Interviewer: The target is hydrogenase maturation factor HypA: MHELSIAMSIIDVAQEEAAQRGVQVTAVHIKVGALSGVVADALRGSFEMACCDTPLAGSKLVIEEVPAMIQCPKCGVPKPVSSIQWFCCAECGSPGHEITQGKELQVTALEVAE

The starting nanobody, numbered sequentially, is: QVQLQESGGGLVQPGGSLRLSCAASGFFLGLLGMSWVRQAPEKGLEWVSTINGNDDTTYYKDSVKGRFTVSRDNAKNTLYLQMNSLKPEDAAQYYCARDRLLILGEDSSGYSLRGQGTQVTVSS

Backbone model:
Amino acid sequence: MHELSIAMSIIDVAQEEAAQRGVQVTAVHIKVGALSGVVADALRGSFEMACCDTPLAGSKLVIEEVPAMIQCPKCGVPKPVSSIQWFCCAECGSPGHEITQGKELQVTALEVAE
Amino acid sequence: QVQLQESGGGLVQPGGSLRLSCAASGFFLGLLGMSWVRQAPEKGLEWVSTINGNDDTTYYKDSVKGRFTVSRDNAKNTLYLQMNSLKPEDAAQYYCARDRLLILGEDSSGYSLRGQGTQVTVSS
Repeated sequence: MHELSIAMSIIDVAQEEAAQRGVQVTAVHIKVGALSGVVADALRGSFEMACCDTPLAGSKLVIEEVPAMIQCPKCGVPKPVSSIQWFCCAECGSPGHEITQGKELQVTALEVAE
Repeated sequence: QVQLQESGGGLVQPGGSLRLSCAASGFFLGLLGMSWVRQAPEKGLEWVSTINGNDDTTYYKDSVKGRFTVSRDNAKNTLYLQMNSLKPEDAAQYYCARDRLLILGEDSSGYSLRGQGTQVTVSS
């Protein structure tokens, strides 16, 4: 249900932008982070369903999945997390408190027809 | 319906603080780049701050760096601007704005949506 509401919002934003510019959307590009609370596969399915009976029917949803990363205090650089429950460095196990990547949920670009 | 509604403006003395809120409805605020802009009497619209959802990066006009902080709360679908150490030159009508989407192969600029604004007044 959460993903369906997001898919509908994505479609609404894309349609609004397309109408303002007088173009036909053929694809919508988004980033989805591991910490966004959104499951990419579920969002893709919801987008396909929600596009029916809209001007975006047949449009692609292009998803860049973004892994969770923290600033590791021991390694001194951003590192993947071993678990999104604990936010520990996957390499050294040190806990981090600064998330550097993984919260993304944003429409980044549109592809349009001529 | 798609809307942005600002609140939290008011009268403060120089050096004071205010926190502006911008409630979004009809779309998920975190899906797009969001900006704060302001307009003083008889002046044009001036960019203040932007938050980019792609990498959670924030940007500020030089004159407000270190004093203003933009943030968002996705659970409340609300954008915030914390304004500290306010100066008389910060007095303006403040608006939150939704950044335009990029079409691949083009540079994008401008805003696709703007609220009604909230007034910030700074007086000694």

Designer: All structures and binding effects here are computed, and would need experiments to confirm them.

Interviewer: What does the first round, Asp55→Lys + Leu101→Trp in the binder, do?

Designer: Predicted binding is weaker, so the starting design remains the baseline. Leu101 rests against the target's Val13, Glu17, Val107 and Leu110, while Asp55 only grazes target Glu104. The variant cannot be placed reliably. Tryptophan may be too bulky for that largely hydrophobic site, but the mutations aren't separated.

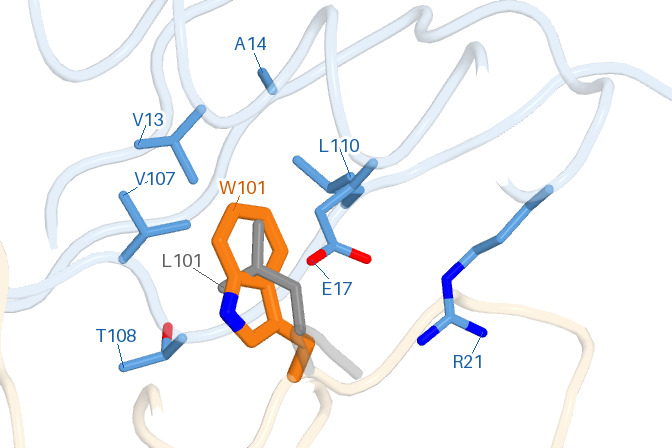
Leu101→Trp near target Val13, Val107 and Leu110, with the old side chain gray, the new one orange and target residues blue. Only one of the repeated predictions is pictured each time, with dashes for its possible hydrogen bonds; the text counts only contacts that most of the models share.

Interviewer: And Ile103→Pro?

Designer: It scores below the baseline and is dropped. Ile103 lies against target Arg21 and Val112, and no dependable pose emerges with proline. Both neighbors, Leu102 and Leu104, make backbone hydrogen bonds with target Leu110, a pairing that proline's ring could distort.

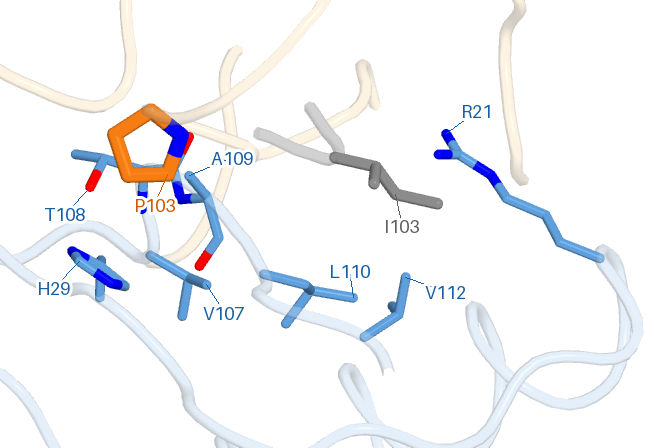
Ile103→Pro, laid onto the earlier pose, near target Arg21, Leu110 and Val112.

Interviewer: What about Leu102→Lys?

Designer: Predicted binding is stronger, and this becomes the baseline. Like leucine, lysine touches target Ala109 and pairs its backbone with target Leu110, so the contacts don't explain the gain. Perhaps a partly exposed position suits a charged tip.

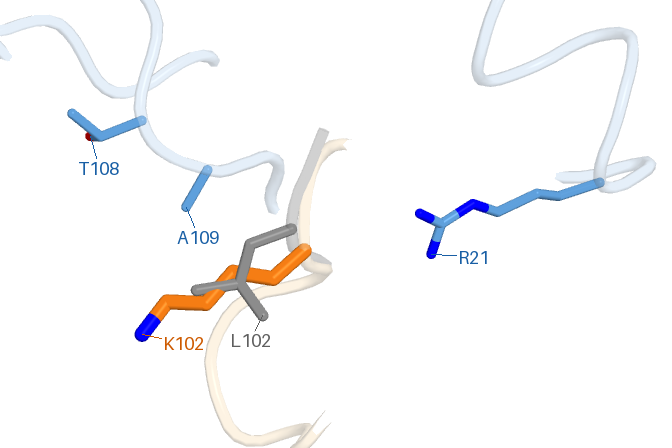
Leu102→Lys beside target Thr108 and Ala109.

Interviewer: How does Phe28→Arg + Asn54→Asp + Arg100→Lys fare?

Designer: It scores about level with the baseline and isn't kept. Arg28 preserves the contact with target Ser9, and Asp54 meets target Glu104 more fully than asparagine does. Lys100 loses the salt bridge to target Glu17 while staying near the target's positive Arg21. Small effects may cancel.

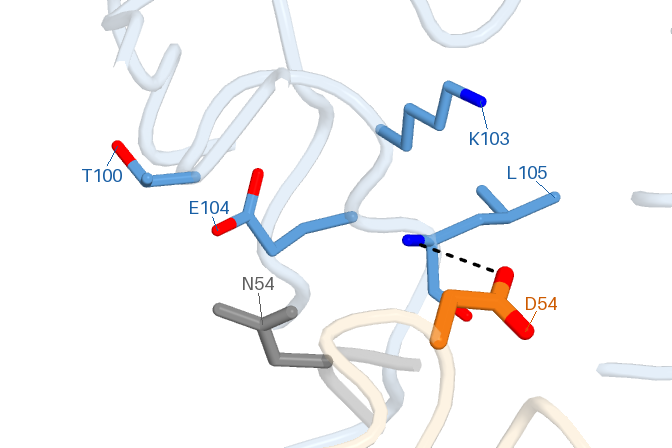
Asn54→Asp near target Lys103 and Glu104.

Interviewer: And Lys102→Gly + Ile103→Val?

Designer: The calculation disfavors the pair, so the baseline stands. Glycine retains the backbone bond to target Leu110 but has no side chain to cover target Ala109. Valine still reaches target Arg21 and Val112, though binder Arg100 stops leaning on that arginine. A floppier loop might be the cost.

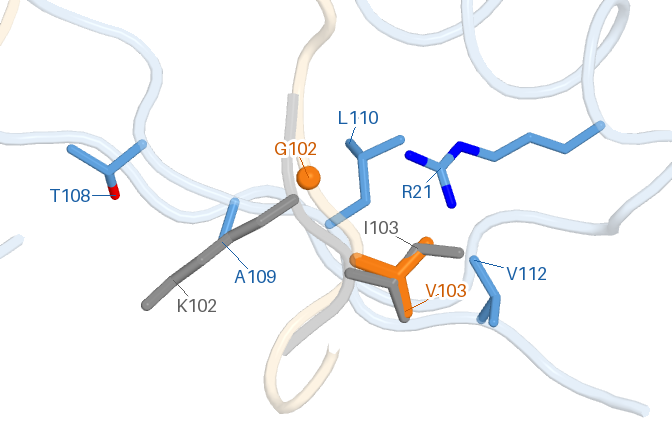
Lys102→Gly + Ile103→Val with target Arg21, Ala109 and Val112.

Interviewer: What happens with Leu101→Trp + Ile103→Gln?

Designer: It is predicted to impair binding and is set aside. The original side chains cover target Val107, Leu110 and Val112, while the variant's placement is uncertain. Added bulk at 101, a polar amide at 103, or both could suit this nonpolar surface poorly.

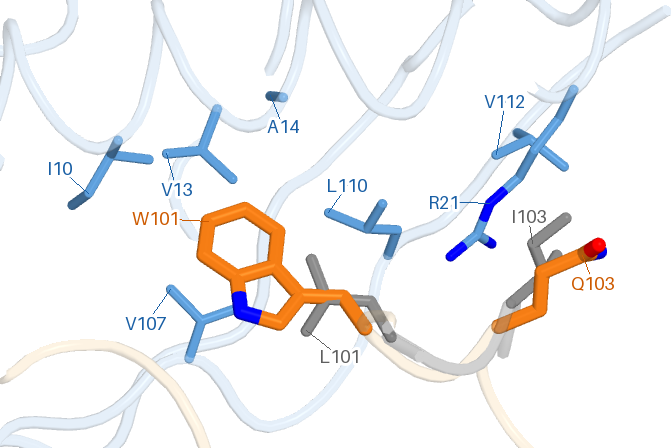
Leu101→Trp + Ile103→Gln among target Val13, Val107, Leu110 and Val112.

Interviewer: What does Arg100→Pro do?

Designer: Predicted binding is far weaker, so arginine stays. It forms a salt bridge with target Glu17 and lies along target Arg21, whereas proline yields no trustworthy pose. The lysine variant loses that bridge with little overall change, so I suspect proline's backbone constraint matters more.

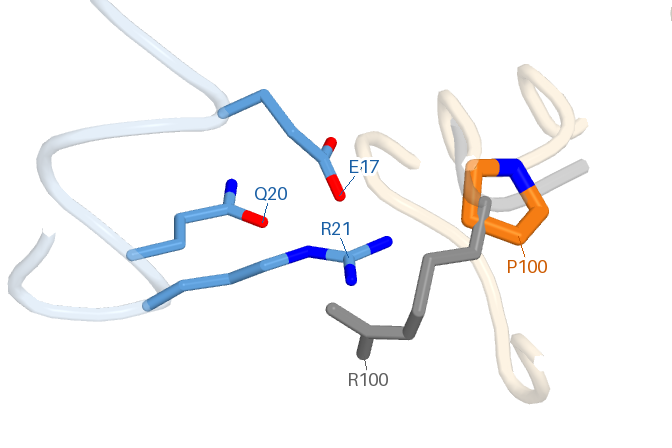
Arg100→Pro near target Glu17, Gln20 and Arg21.

Interviewer: And Asn52→Ser, in CDR2?

Designer: Predicted binding is essentially unchanged, and the baseline stays. Asparagine only brushes target Gln106, and serine makes no lasting contact, suggesting that this side chain contributes little.

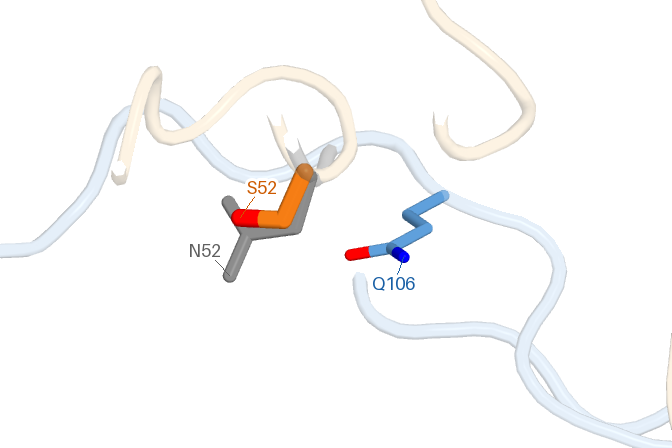
Asn52→Ser beside target Gln106.

Interviewer: What comes of Leu101→Tyr + Lys102→Ile + Ile103→Glu?

Designer: It scores far below the baseline and is discarded. This stretch normally pairs with the backbone of target Leu110 and covers target Val107 and Val112. Without a reliable new pose, I can only suggest that a larger ring and a carboxylate fit those hydrophobic neighbors badly.

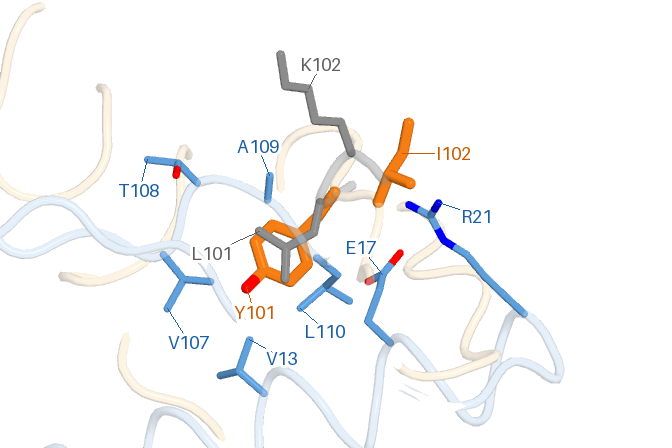
Leu101→Tyr + Lys102→Ile, laid onto the earlier pose, near target Val107, Ala109 and Leu110.

Interviewer: How about Ile103→Phe + Leu104→Pro?

Designer: That is predicted to destabilize the complex greatly, and neither mutation is kept. Ile103 contacts target Arg21 and Val112, while Leu104 touches target Ala109 and Glu111 and pairs with the backbone of target Leu110. The new arrangement is unresolved. Proline lacks an amide hydrogen and could break the pairing, and phenylalanine may add crowding.

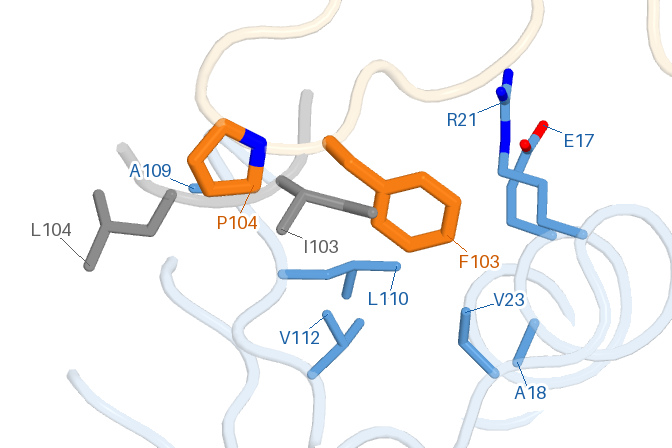
Ile103→Phe + Leu104→Pro near target Arg21, Leu110 and Val112.

Interviewer: What does Gly30→Gln + Asp55→Gly do?

Designer: Predicted binding is far stronger, giving a new baseline. Gln30 settles against target Leu105, which glycine hardly reaches, while neither residue at 55 holds a contact. Binder Phe28 gains contacts with target Ser5 and Ser9, and Leu101 adds a backbone hydrogen bond to target Glu17. Better seating of CDR1 is plausible, though Gly55 could help indirectly.

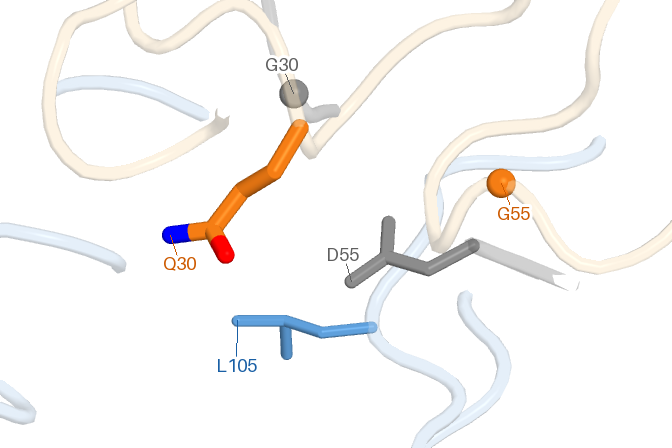
Gly30→Gln + Asp55→Gly with target Leu105.

Interviewer: And Leu101→Ile + Ile103→His?

Designer: The pair scores below the baseline and is dropped. Ile101 adds contacts with target Val13 and Ala109 but loses the backbone hydrogen bond to target Arg21, which His103 now bonds instead. These contacts don't readily explain the decline.

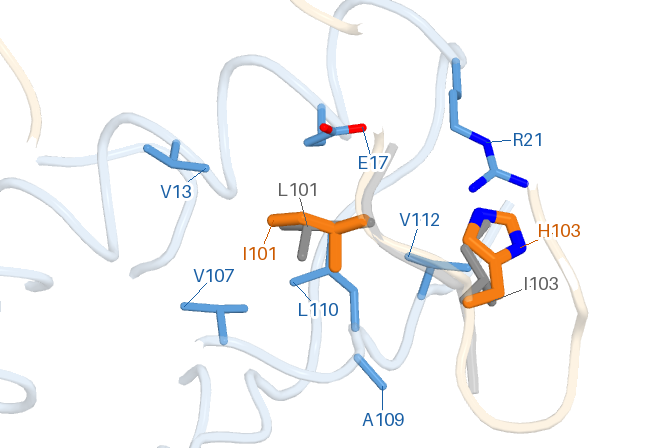
Leu101→Ile + Ile103→His among target Val13, Arg21, Ala109 and Val112.

Interviewer: What about Leu31→Gln?

Designer: It is predicted to impair binding, so leucine stays. Glutamine keeps the backbone pairing with target Val107 and hydrogen-bonds to target Ser9, but gives up target Ile10. Hydrogen bonds from binder Gly53 and Ser112 also disappear. The new polar bond apparently cannot replace leucine's hydrophobic fit.

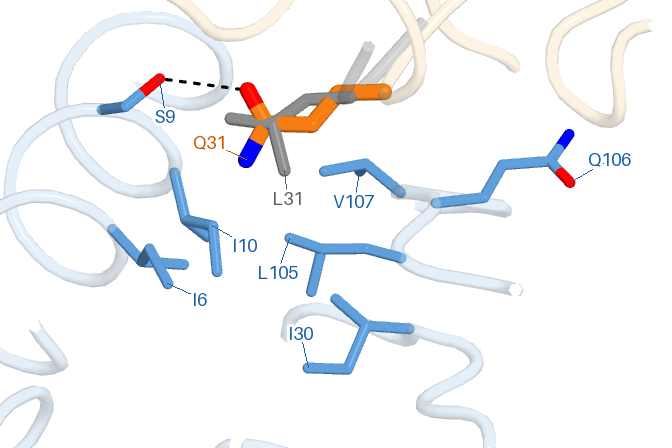
Leu31→Gln near target Ser9, Ile10 and Val107.

Interviewer: How does Phe28→Arg do alone?

Designer: It scores about the same and isn't adopted. Phenylalanine lies across target Ser5, Ile6 and Ser9, whereas arginine hydrogen-bonds to both serines and leaves Ile6. Packing seems to be traded evenly for polar bonds.

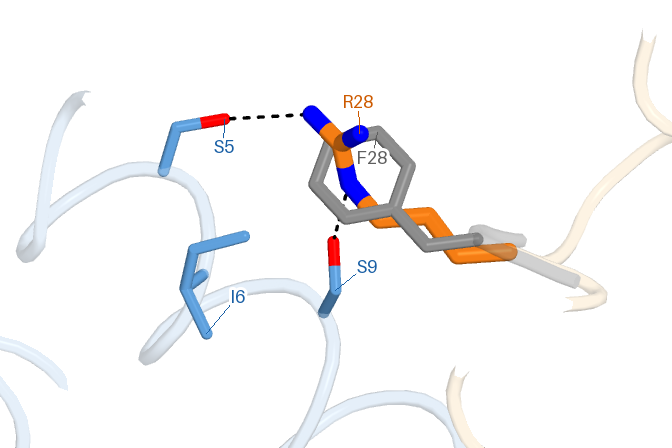
Phe28→Arg beside target Ser5, Ile6 and Ser9.

Interviewer: And the round with Lys102→Trp + Ser112→Leu?

Designer: The calculation strongly disfavors it, leaving the baseline in place. Trp102 keeps the backbone pairing and touches target Ala109. Binder Ser112 hydrogen-bonds to target Glu17 and Gln20, but leucine merely rests against Gln20. Losing those bonds may hurt, although tryptophan could share the blame.

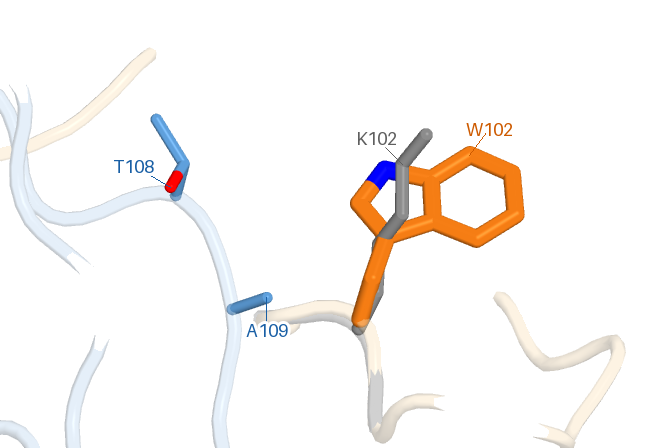
Lys102→Trp beside target Thr108 and Ala109.

Interviewer: What happens with Arg98→Thr?

Designer: Predicted binding is much weaker, so arginine remains. Its salt bridge to target Glu16 is beyond a short, neutral threonine, and the variant finds no convincing placement. That suggests the charge pair is an anchor.

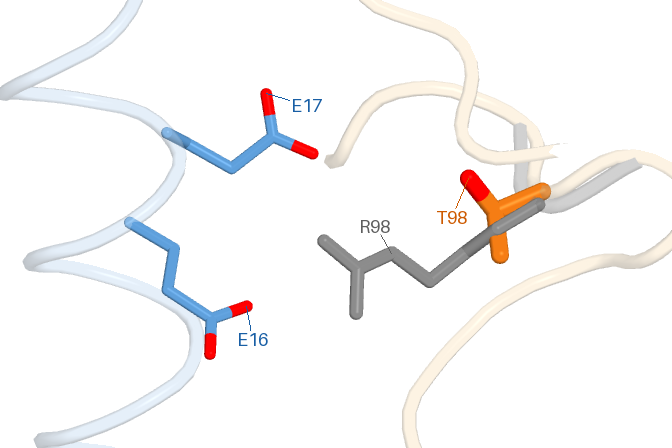
Arg98→Thr, laid onto the earlier pose, near target Glu16 and Glu17.

Interviewer: And Leu31→Trp + Arg100→Tyr + Leu104→Trp?

Designer: It scores far below the baseline and is rejected. Leu31 nestles against target Ile10 and Val107, Arg100 against target Arg21, and Leu104 against target Glu111. The aromatic replacements may crowd these sites, but the pose is too uncertain to say where.

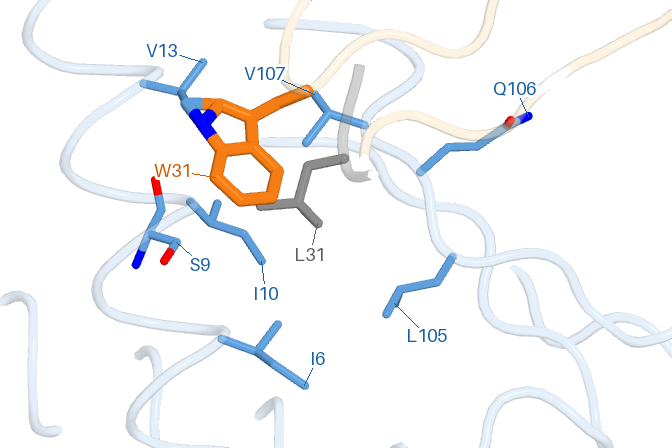
Leu31→Trp among target Ser9, Ile10 and Val107.

Interviewer: What about Phe28→Arg + Leu29→Phe + Asp107→Pro?

Designer: It is predicted to stabilize the complex and becomes the baseline. Arg28 hydrogen-bonds to target Ser5 and Ser9, this time retaining phenylalanine's contact with target Ile6. Binder positions 29 and 107 have no persistent target contact before or after. Since Arg28 alone changes little, one or both may help by shaping the loops.

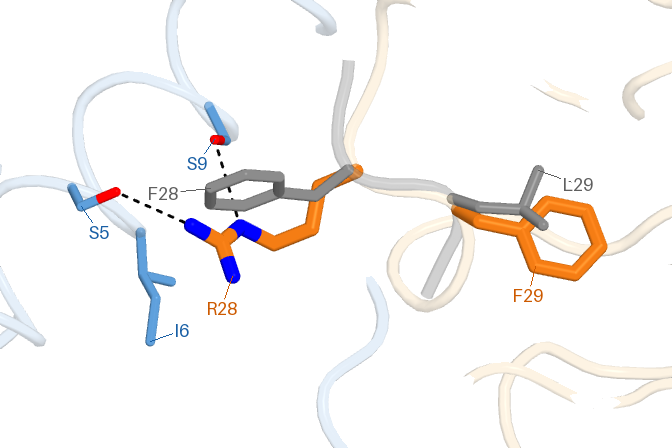
Phe28→Arg + Leu29→Phe with target Ser5, Ile6 and Ser9.

Interviewer: Which design is best overall?

Designer: That one, with predicted binding far stronger than at the start. It carries Phe28→Arg + Leu29→Phe + Gly30→Gln + Asp55→Gly + Leu102→Lys + Asp107→Pro.

Its sequence is: QVQLQESGGGLVQPGGSLRLSCAASGFRFQLLGMSWVRQAPEKGLEWVSTINGNGDTTYYKDSVKGRFTVSRDNAKNTLYLQMNSLKPEDAAQYYCARDRLKILGEPSSGYSLRGQGTQVTVSS

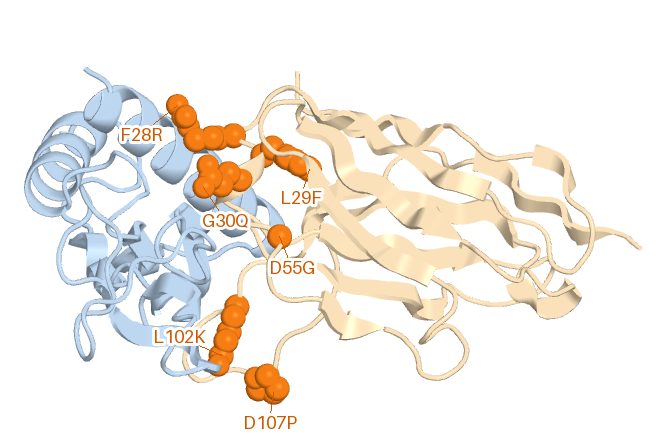
The final complex, with the target pale blue, the binder pale orange and side chains that differ from the start as orange spheres.

Interviewer: So what does HypA want from a binder?

Designer: The predictions favor backbone pairing with its strand, from binder position 31 to target Val107 and from 102 and 104 to target Leu110. Around that, they favor the binder's medium-sized aliphatic side chains, Leu31, Leu101, Ile103 and Leu104, with Arg98 reaching target Glu16 and lysine preferred over leucine at 102. Gln30 against target Leu105 and a small, polar Ser112 also look useful, though neither is tested alone. Position 28 accepts phenylalanine or arginine.

They disfavor proline at binder positions 100 and 103, and probably 104, as well as glutamine at 31 and removing the charge at 98. Every combination placing an aromatic residue at 31 or 101 through 104 also scores below its baseline, so extra bulk there appears best avoided.